# Mutating a minibinder against a YpoC-like protein

The target is a YpoC-like domain-containing protein from Alkalicoccobacillus.

Target sequence, possibly one domain of the protein: MSKVPTAFIRSPFYEDGATINNVAADASLLNGKLPLFWHDINDKKSTTMSWKREDQLPQLFKRWHMLDEELSVYHEQENKVEVAKRTPEFTALLIQAVFWINHQLVPRLEEVEQDIKGLDHVPPNCTDRVAFVLVAPQRYRCYIQMRSLMEELEKLYARLRVIEARGKK

Starting minibinder: MTEEEVEDRAEDLAFRILEAEDEEERRRLEEELDRLASNVPPEHRKKVELYIEVARRISRRFR

In silico complex, binder last:
Amino acid sequence: MSKVPTAFIRSPFYEDGATINNVAADASLLNGKLPLFWHDINDKKSTTMSWKREDQLPQLFKRWHMLDEELSVYHEQENKVEVAKRTPEFTALLIQAVFWINHQLVPRLEEVEQDIKGLDHVPPNCTDRVAFVLVAPQRYRCYIQMRSLMEELEKLYARLRVIEARGKK
Amino acid sequence: MTEEEVEDRAEDLAFRILEAEDEEERRRLEEELDRLASNVPPEHRKKVELYIEVARRISRRFR
């Protein structure tokens, strides 16, 4: 049981005073049982990952798409309750993907838009699009923007993997 | 206008400015945003101000 670092206090993810309690032994990105930003909070190194992005990003993408399938239905139904339940994880996974593709941990959520400017590989206009999304991520236009961003991030990741494989030869 | 209607309008303007490809369209949207901002009470909701700030930041990038 530990307190969420101040760096990760931001709506809709964590409110001031939030704690992380009993993380299930089987918790993973894929099954959605991990606390939001768990890897970024729990890694013992500074901003550099102690683990390979390739071990986690495939699970991240799969989980995000499972949430997208549910969110597409609940947005169509205008079911604000069910949208609000899923949006924090949906948005957190997107932010994590932006940084993890660049071999970086999410350093903080306050002004995370500024930290994106320092990343080498991002979708076009990523900073502004994330800033727009983070105003009210549960709104439909923000949801649609996140889908567009994730599609672009998946394509970017695939391209980087090919480039990096060639460079290793 | 209700608070919700002002928030919806601010979001719509911010989105349209984000997606605008034509400078003249962007300028017209910025003028509309300025008019909206002038009519918002000082104690209005923080989200309206955030949308306005995001929209203005985006507009500065294209000058």

All structures and effects on binding described here are computer predictions, not measurements.

1. The first variant carries Glu11→Asp. In the binder's first helix, Glu11 rests against the target's Phe132 and Arg139 and forms a salt bridge with that arginine. The modelled interface deteriorates, and no reliable binding pose emerges. Aspartate keeps the charge but is one carbon shorter, so reach may matter here.

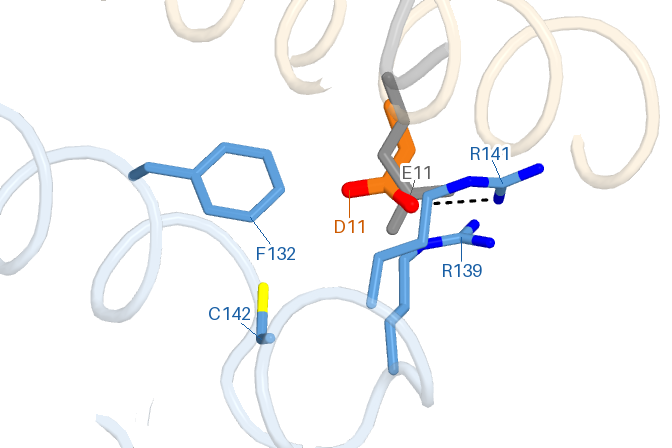
Glu11→Asp near Phe132, Arg139, Arg141 and Cys142, with the old side chain in gray, the new one in orange and target residues in blue. The close-ups each come from a single predicted structure, whose polar contacts are dashed; the description keeps to bonds found in a majority of the models.

2. Leu18→Met changes a first-helix residue lying against the target's Asp128, Arg129 and Phe132. The modelled interface holds about level, so the starting design remains the running best. Methionine keeps Arg129 and Phe132 but lets go of Asp128, and seems an adequate hydrophobic stand-in.

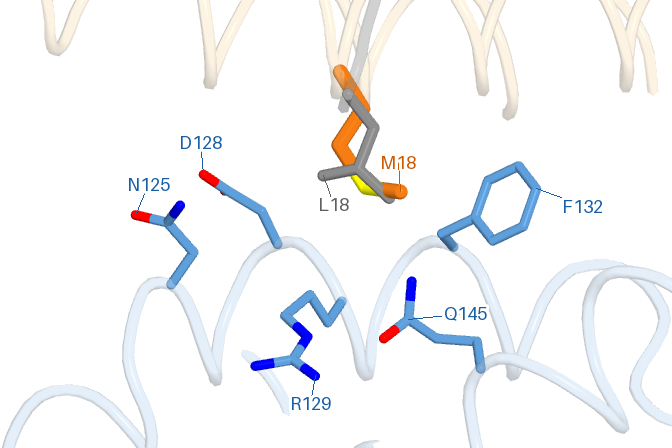
Leu18→Met with the target's Asp128, Arg129 and Phe132.

3. In the binder's third helix, Arg61 hydrogen-bonds to the target's Asn125 and makes a salt bridge with Asp128. With Arg61→Leu, the modelled interface deteriorates sharply and the binder cannot be placed with confidence. Leucine can form neither polar bond, which probably explains the loss.

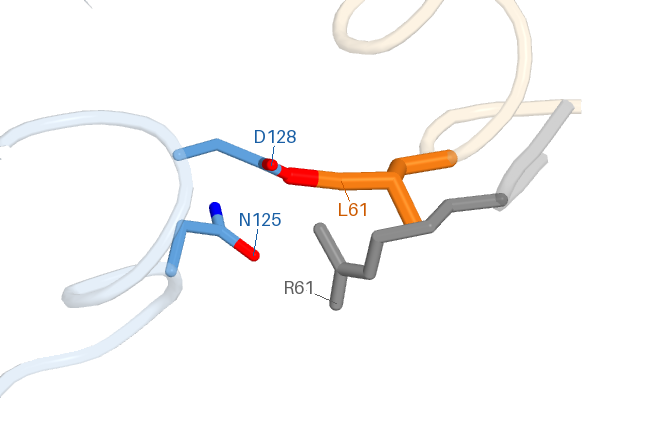
Arg61→Leu beside the target's Asn125 and Asp128.

4. Arg57→Lys alters a third-helix residue that only grazes the target's Ala131. The modelled interface is essentially unchanged, and the mutation is not kept. Lysine makes no lasting contact with the target, suggesting that little rests on this position.

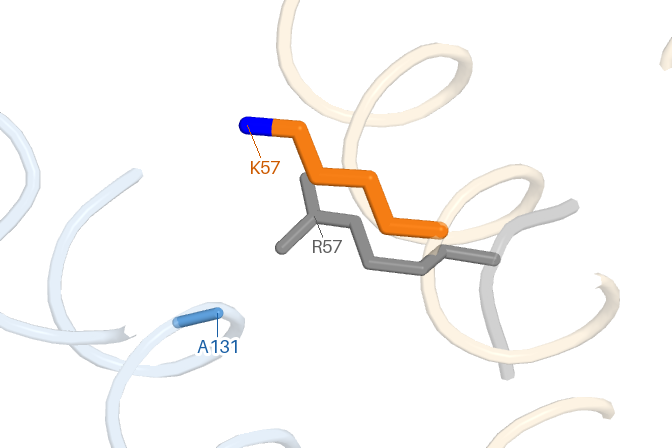
Arg57→Lys near the target's Ala131.

5. This variant pairs Asp12→Glu with Arg57→Leu. The binder's Asp12, in the first helix, lies against the target's Arg141 in a salt bridge, while Arg57 skims Ala131. A large deterioration follows, leaving the modelled interface with no dependable pose. The longer acid may misalign the bridge, or leucine may suit an exposed spot poorly; the two effects cannot be separated.

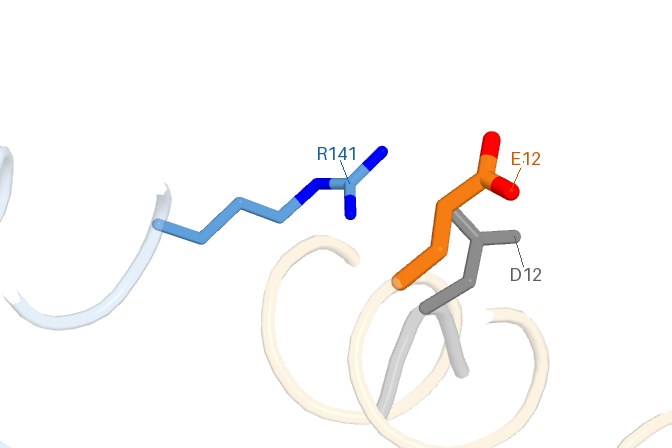
Asp12→Glu with the target's Arg141.

6. Asp12→Gln comes with Leu18→Pro, changing the binder's partner for the target's Arg141 and its contact with Asp128, Arg129 and Phe132. The modelled interface deteriorates heavily, and the pose becomes uncertain. Either mutation could be responsible: glutamine lacks the charge for a salt bridge, and proline breaks a helix's backbone hydrogen bonding.

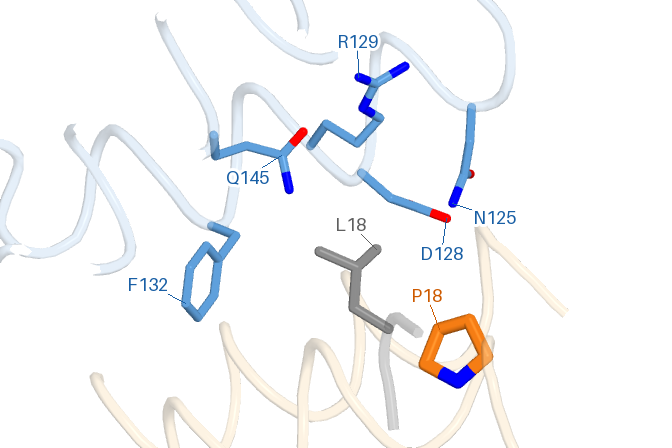
Leu18→Pro laid onto the earlier design's pose, near the target's Asp128, Arg129 and Phe132.

7. Next are Leu18→Glu and Tyr51→Met. Both original residues touch the target's Phe132, and Tyr51, in the third helix, also meets Val135. Here the modelled interface deteriorates greatly, with no trustworthy pose. Glutamate brings a negative charge near the target's Asp128, and methionine gives up an aromatic ring, so both are plausible causes.

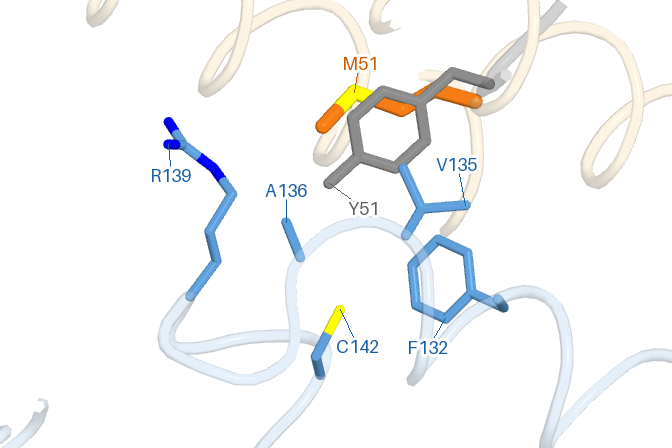
Tyr51→Met with the target's Phe132, Val135, Ala136 and Arg139.

8. Leu50→Trp enlarges a third-helix side chain that sits against the target's Val135. The modelled interface deteriorates, and the binder's placement is unclear. Tryptophan's rigid double ring may be too bulky for a contact that leucine fits.

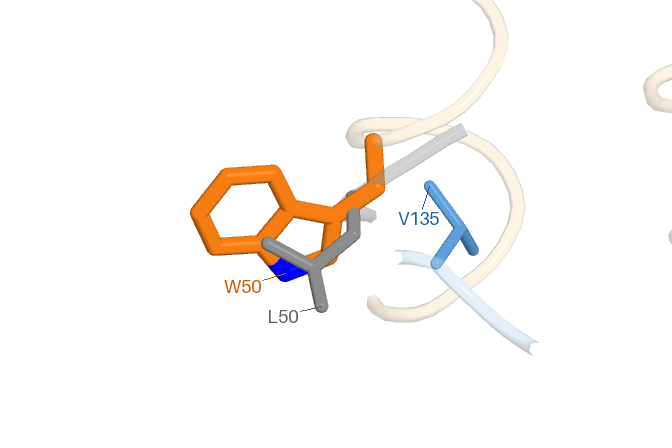
Leu50→Trp beside the target's Val135.

9. The binder's Ala14, in the first helix, directly faces the target's Phe132. Ala14→Met makes the modelled interface deteriorate steeply, and no convincing pose is found. The small methyl group probably leaves room for the target's ring, space that methionine would crowd.

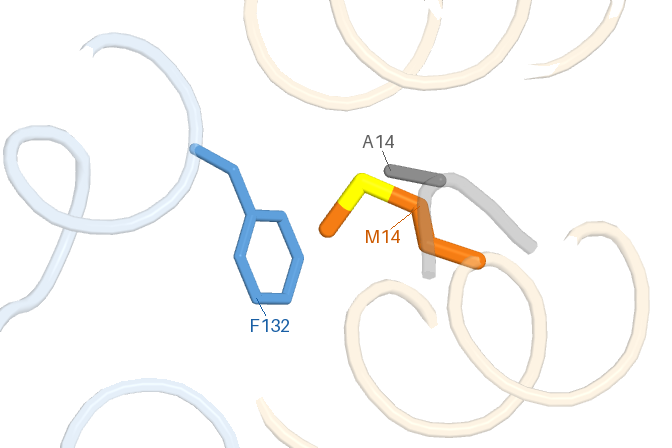
Ala14→Met facing the target's Phe132.

10. Glu11→Ile returns to the binder residue that touches the target's Phe132 and pairs with Arg139. The result is a deterioration of the modelled interface, without a reliable pose. Short, branched and nonpolar, isoleucine may be a poor match for a site bordered by arginines.

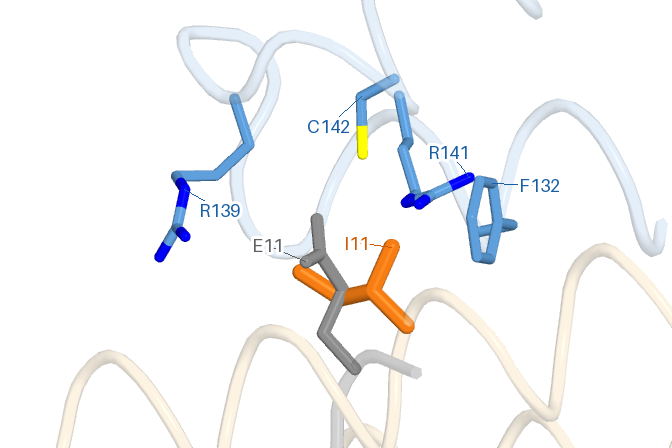
Glu11→Ile among the target's Phe132, Arg139, Arg141 and Cys142.

11. Phe62→Arg changes a residue at the end of the third helix that has no consistent contact with the target. The modelled interface improves, and this variant replaces the starting design as the running best. Arg62 brushes the target's Asn125 and Asp128. The contact is light, but a positive charge near the aspartate is a plausible source of the gain.

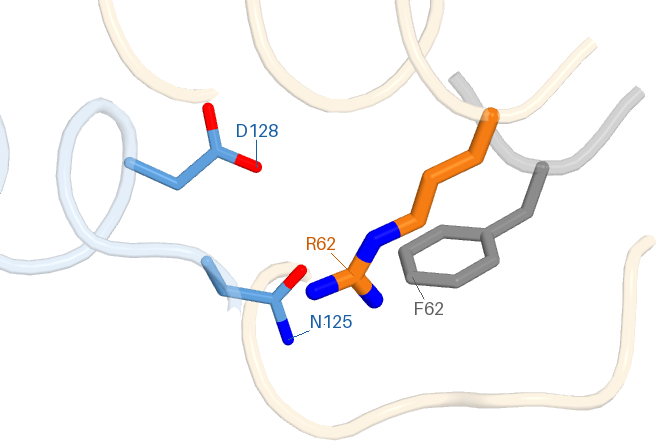
Phe62→Arg near the target's Asn125 and Asp128.

12. In the running best, the first helix's Glu7 forms a salt bridge with the target's Arg139. After Glu7→Lys, the modelled interface deteriorates severely and has no well-defined pose. Reversing the charge likely turns attraction to the arginine into repulsion.

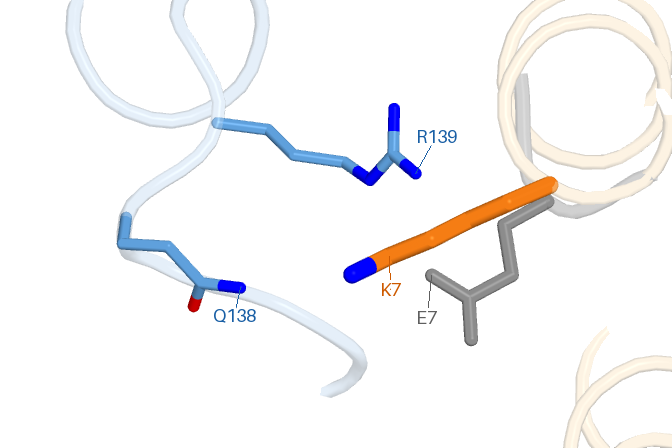
Glu7→Lys laid onto the earlier design's pose, with the target's Gln138 and Arg139.

13. Val54→Ser replaces a third-helix residue nestled against the target's Ala131. The modelled interface deteriorates by a wide margin, and the pose is left in doubt. Smaller and polar, serine probably fails to fill this hydrophobic contact.

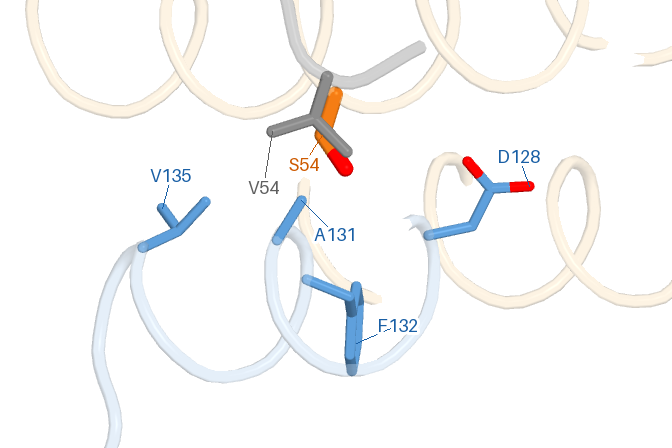
Val54→Ser with the target's Asp128, Ala131, Phe132 and Val135.

14. The binder's Glu19, late in the first helix, only just reaches the target's Gln145. With Glu19→Met the modelled interface improves, and the mutation joins Arg62 in the running best. Methionine makes no persistent contact with the target, so the contacts do not explain the gain.

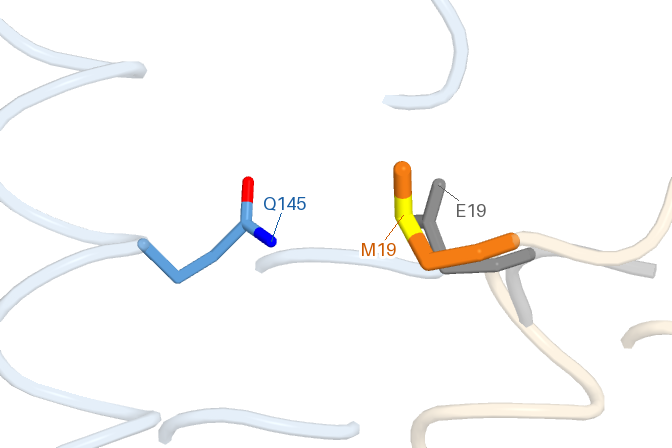
Glu19→Met near the target's Gln145.

15. Arg61→Glu and Arg62→Tyr arrive together. The binder's Arg61 now touches the target's Thr127 and bridges to Asp128, despite sitting near the positive Lys117; Arg62 lightly meets Asn125 and Asp128. The modelled interface deteriorates drastically. Glu61 gains a salt bridge with Lys117 but lies close to the like-charged Asp128, and Tyr62 makes no stable contact. Elsewhere, the binder's Glu4 loses its bridge to the target's Lys80, and Tyr51 slips off Phe132. Taken together, the changes suggest that pairing with Lys117 cannot make up for abandoning Asp128.

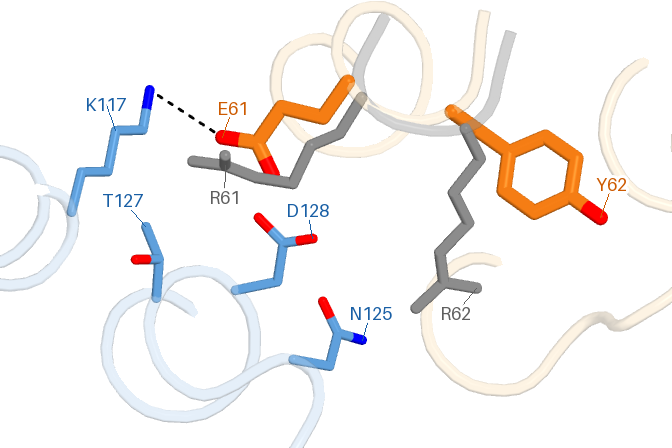
Arg61→Glu and Arg62→Tyr with the target's Lys117, Asn125, Thr127 and Asp128.

16. This variant combines Leu18→Ile and Arg57→Tyr. Leu18 still lies on the target's Asp128, Arg129 and Phe132, while Arg57 now grazes Glu113 and Gln114. Together they make the modelled interface deteriorate sharply, with no credible pose. Isoleucine branches next to the backbone and may fit poorly, though the bulky tyrosine could also be at fault.

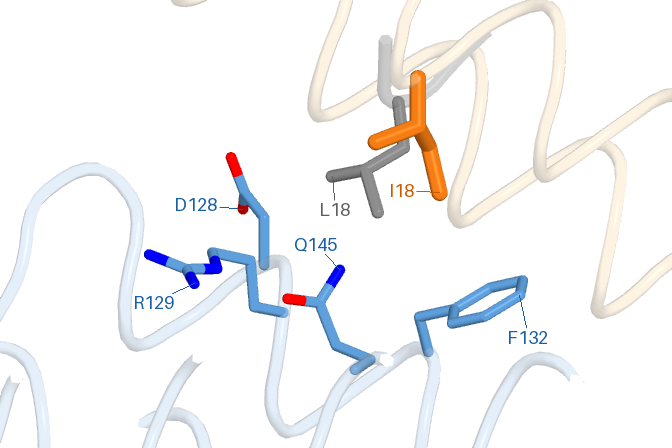
Leu18→Ile beside the target's Asp128, Arg129, Phe132 and Gln145.

17. Glu4→Tyr is paired with Leu50→Ile. Glu4, early in the first helix, bridges to the target's Lys80, and Leu50 rests on Val135. The modelled interface shows a large deterioration. Tyr4 merely skims Arg139, while Ile50 keeps Val135. The binder's Asp8 and Glu11 gain salt bridges with the target's Arg141, Glu11 also leaning against it, and Arg61 leaves Thr127. Losing the Lys80 bridge may shift the binder, but neither mutation is tested alone.

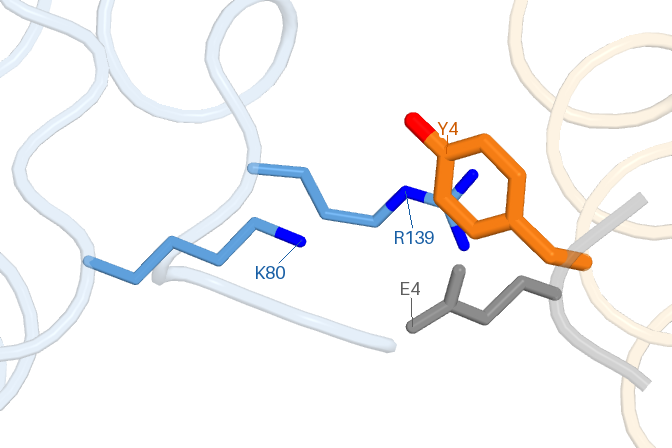
Glu4→Tyr with the target's Lys80 and Arg139.

18. Glu11→Pro again replaces the binder's contact with the target's Phe132 and Arg139. The modelled interface deteriorates severely, and no pose can be trusted. Besides removing a long side chain, proline probably distorts the first helix where it meets the target.

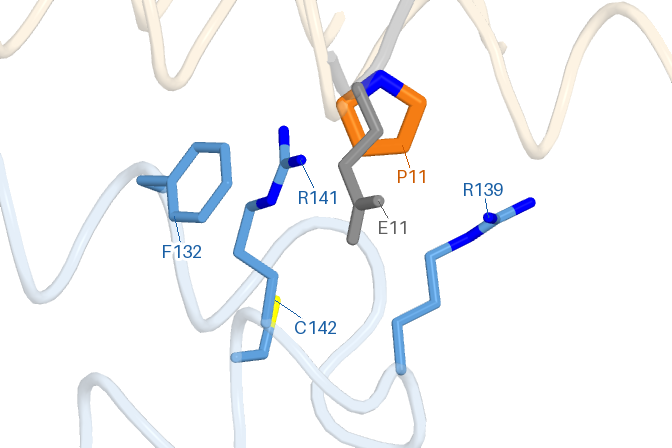
Glu11→Pro laid onto the earlier design's pose, near the target's Phe132, Arg139 and Arg141.

19. Glu11→His comes with Arg57→Gln. Glu11 touches the target's Phe132 and bridges to Arg139, while Arg57 brushes Glu113 and Gln114. The modelled interface improves, and both mutations enter the running best. His11 gives up the salt bridge but lies against Phe132, Arg139 and now Arg141. Gln57 has no regular target contact, and the binder's Lys47 newly settles on the target's Val135. A flat, polar ring may suit these aromatic and arginine neighbours, although the credit cannot be assigned to either mutation alone.

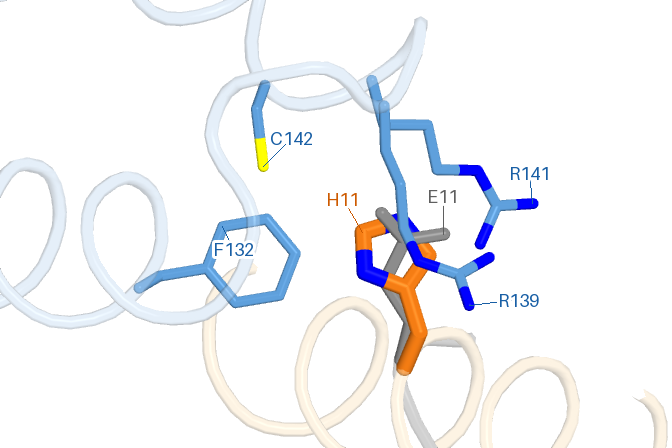
Glu11→His with the target's Phe132, Arg139, Arg141 and Cys142.

The best design overall is this last variant, carrying Glu11→His, Glu19→Met, Arg57→Gln and Phe62→Arg. Its modelled interface is confidently predicted and greatly improved over the start.

Final sequence: MTEEEVEDRAHDLAFRILMAEDEEERRRLEEELDRLASNVPPEHRKKVELYIEVARQISRRRR

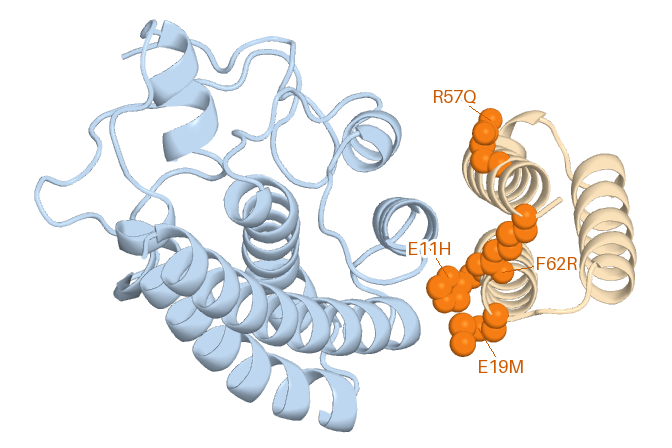
The final complex, with the target in pale blue, the binder in pale orange and side chains that differ from the start as orange spheres.

So what does this target want? The predictions favor a closely fitted hydrophobic centre around its Ala131, Phe132 and Val135. On the binder, that means a small Ala14, leucine or methionine at 18, and Leu50 and Val54, with Phe15 and Tyr51 adding aromatic contacts. Binder position 11 does well with glutamate, or with histidine alongside Gln57, so reach and some polarity seem to count for more than charge alone.

Around that centre, the predictions favor complementary charges. The binder's acidic Glu4, Glu7, Asp8 and Asp12 can pair with the target's Lys80, Arg139 and Arg141, though only Glu7 is tested by itself. At the other end, the binder's Arg61 and Arg62 both form salt bridges with the target's Asp128 in the final model, with Ile58 resting against it too. The binder's Lys47 adds a hydrogen bond to the backbone of the target's Val135, while Met19 is favored for reasons the contacts leave open.

The predictions argue against extra bulk at binder positions 14 and 50, a small polar residue at 54, a positive charge at 7, aspartate or isoleucine at 11, proline within the first helix, and the loss of Arg61.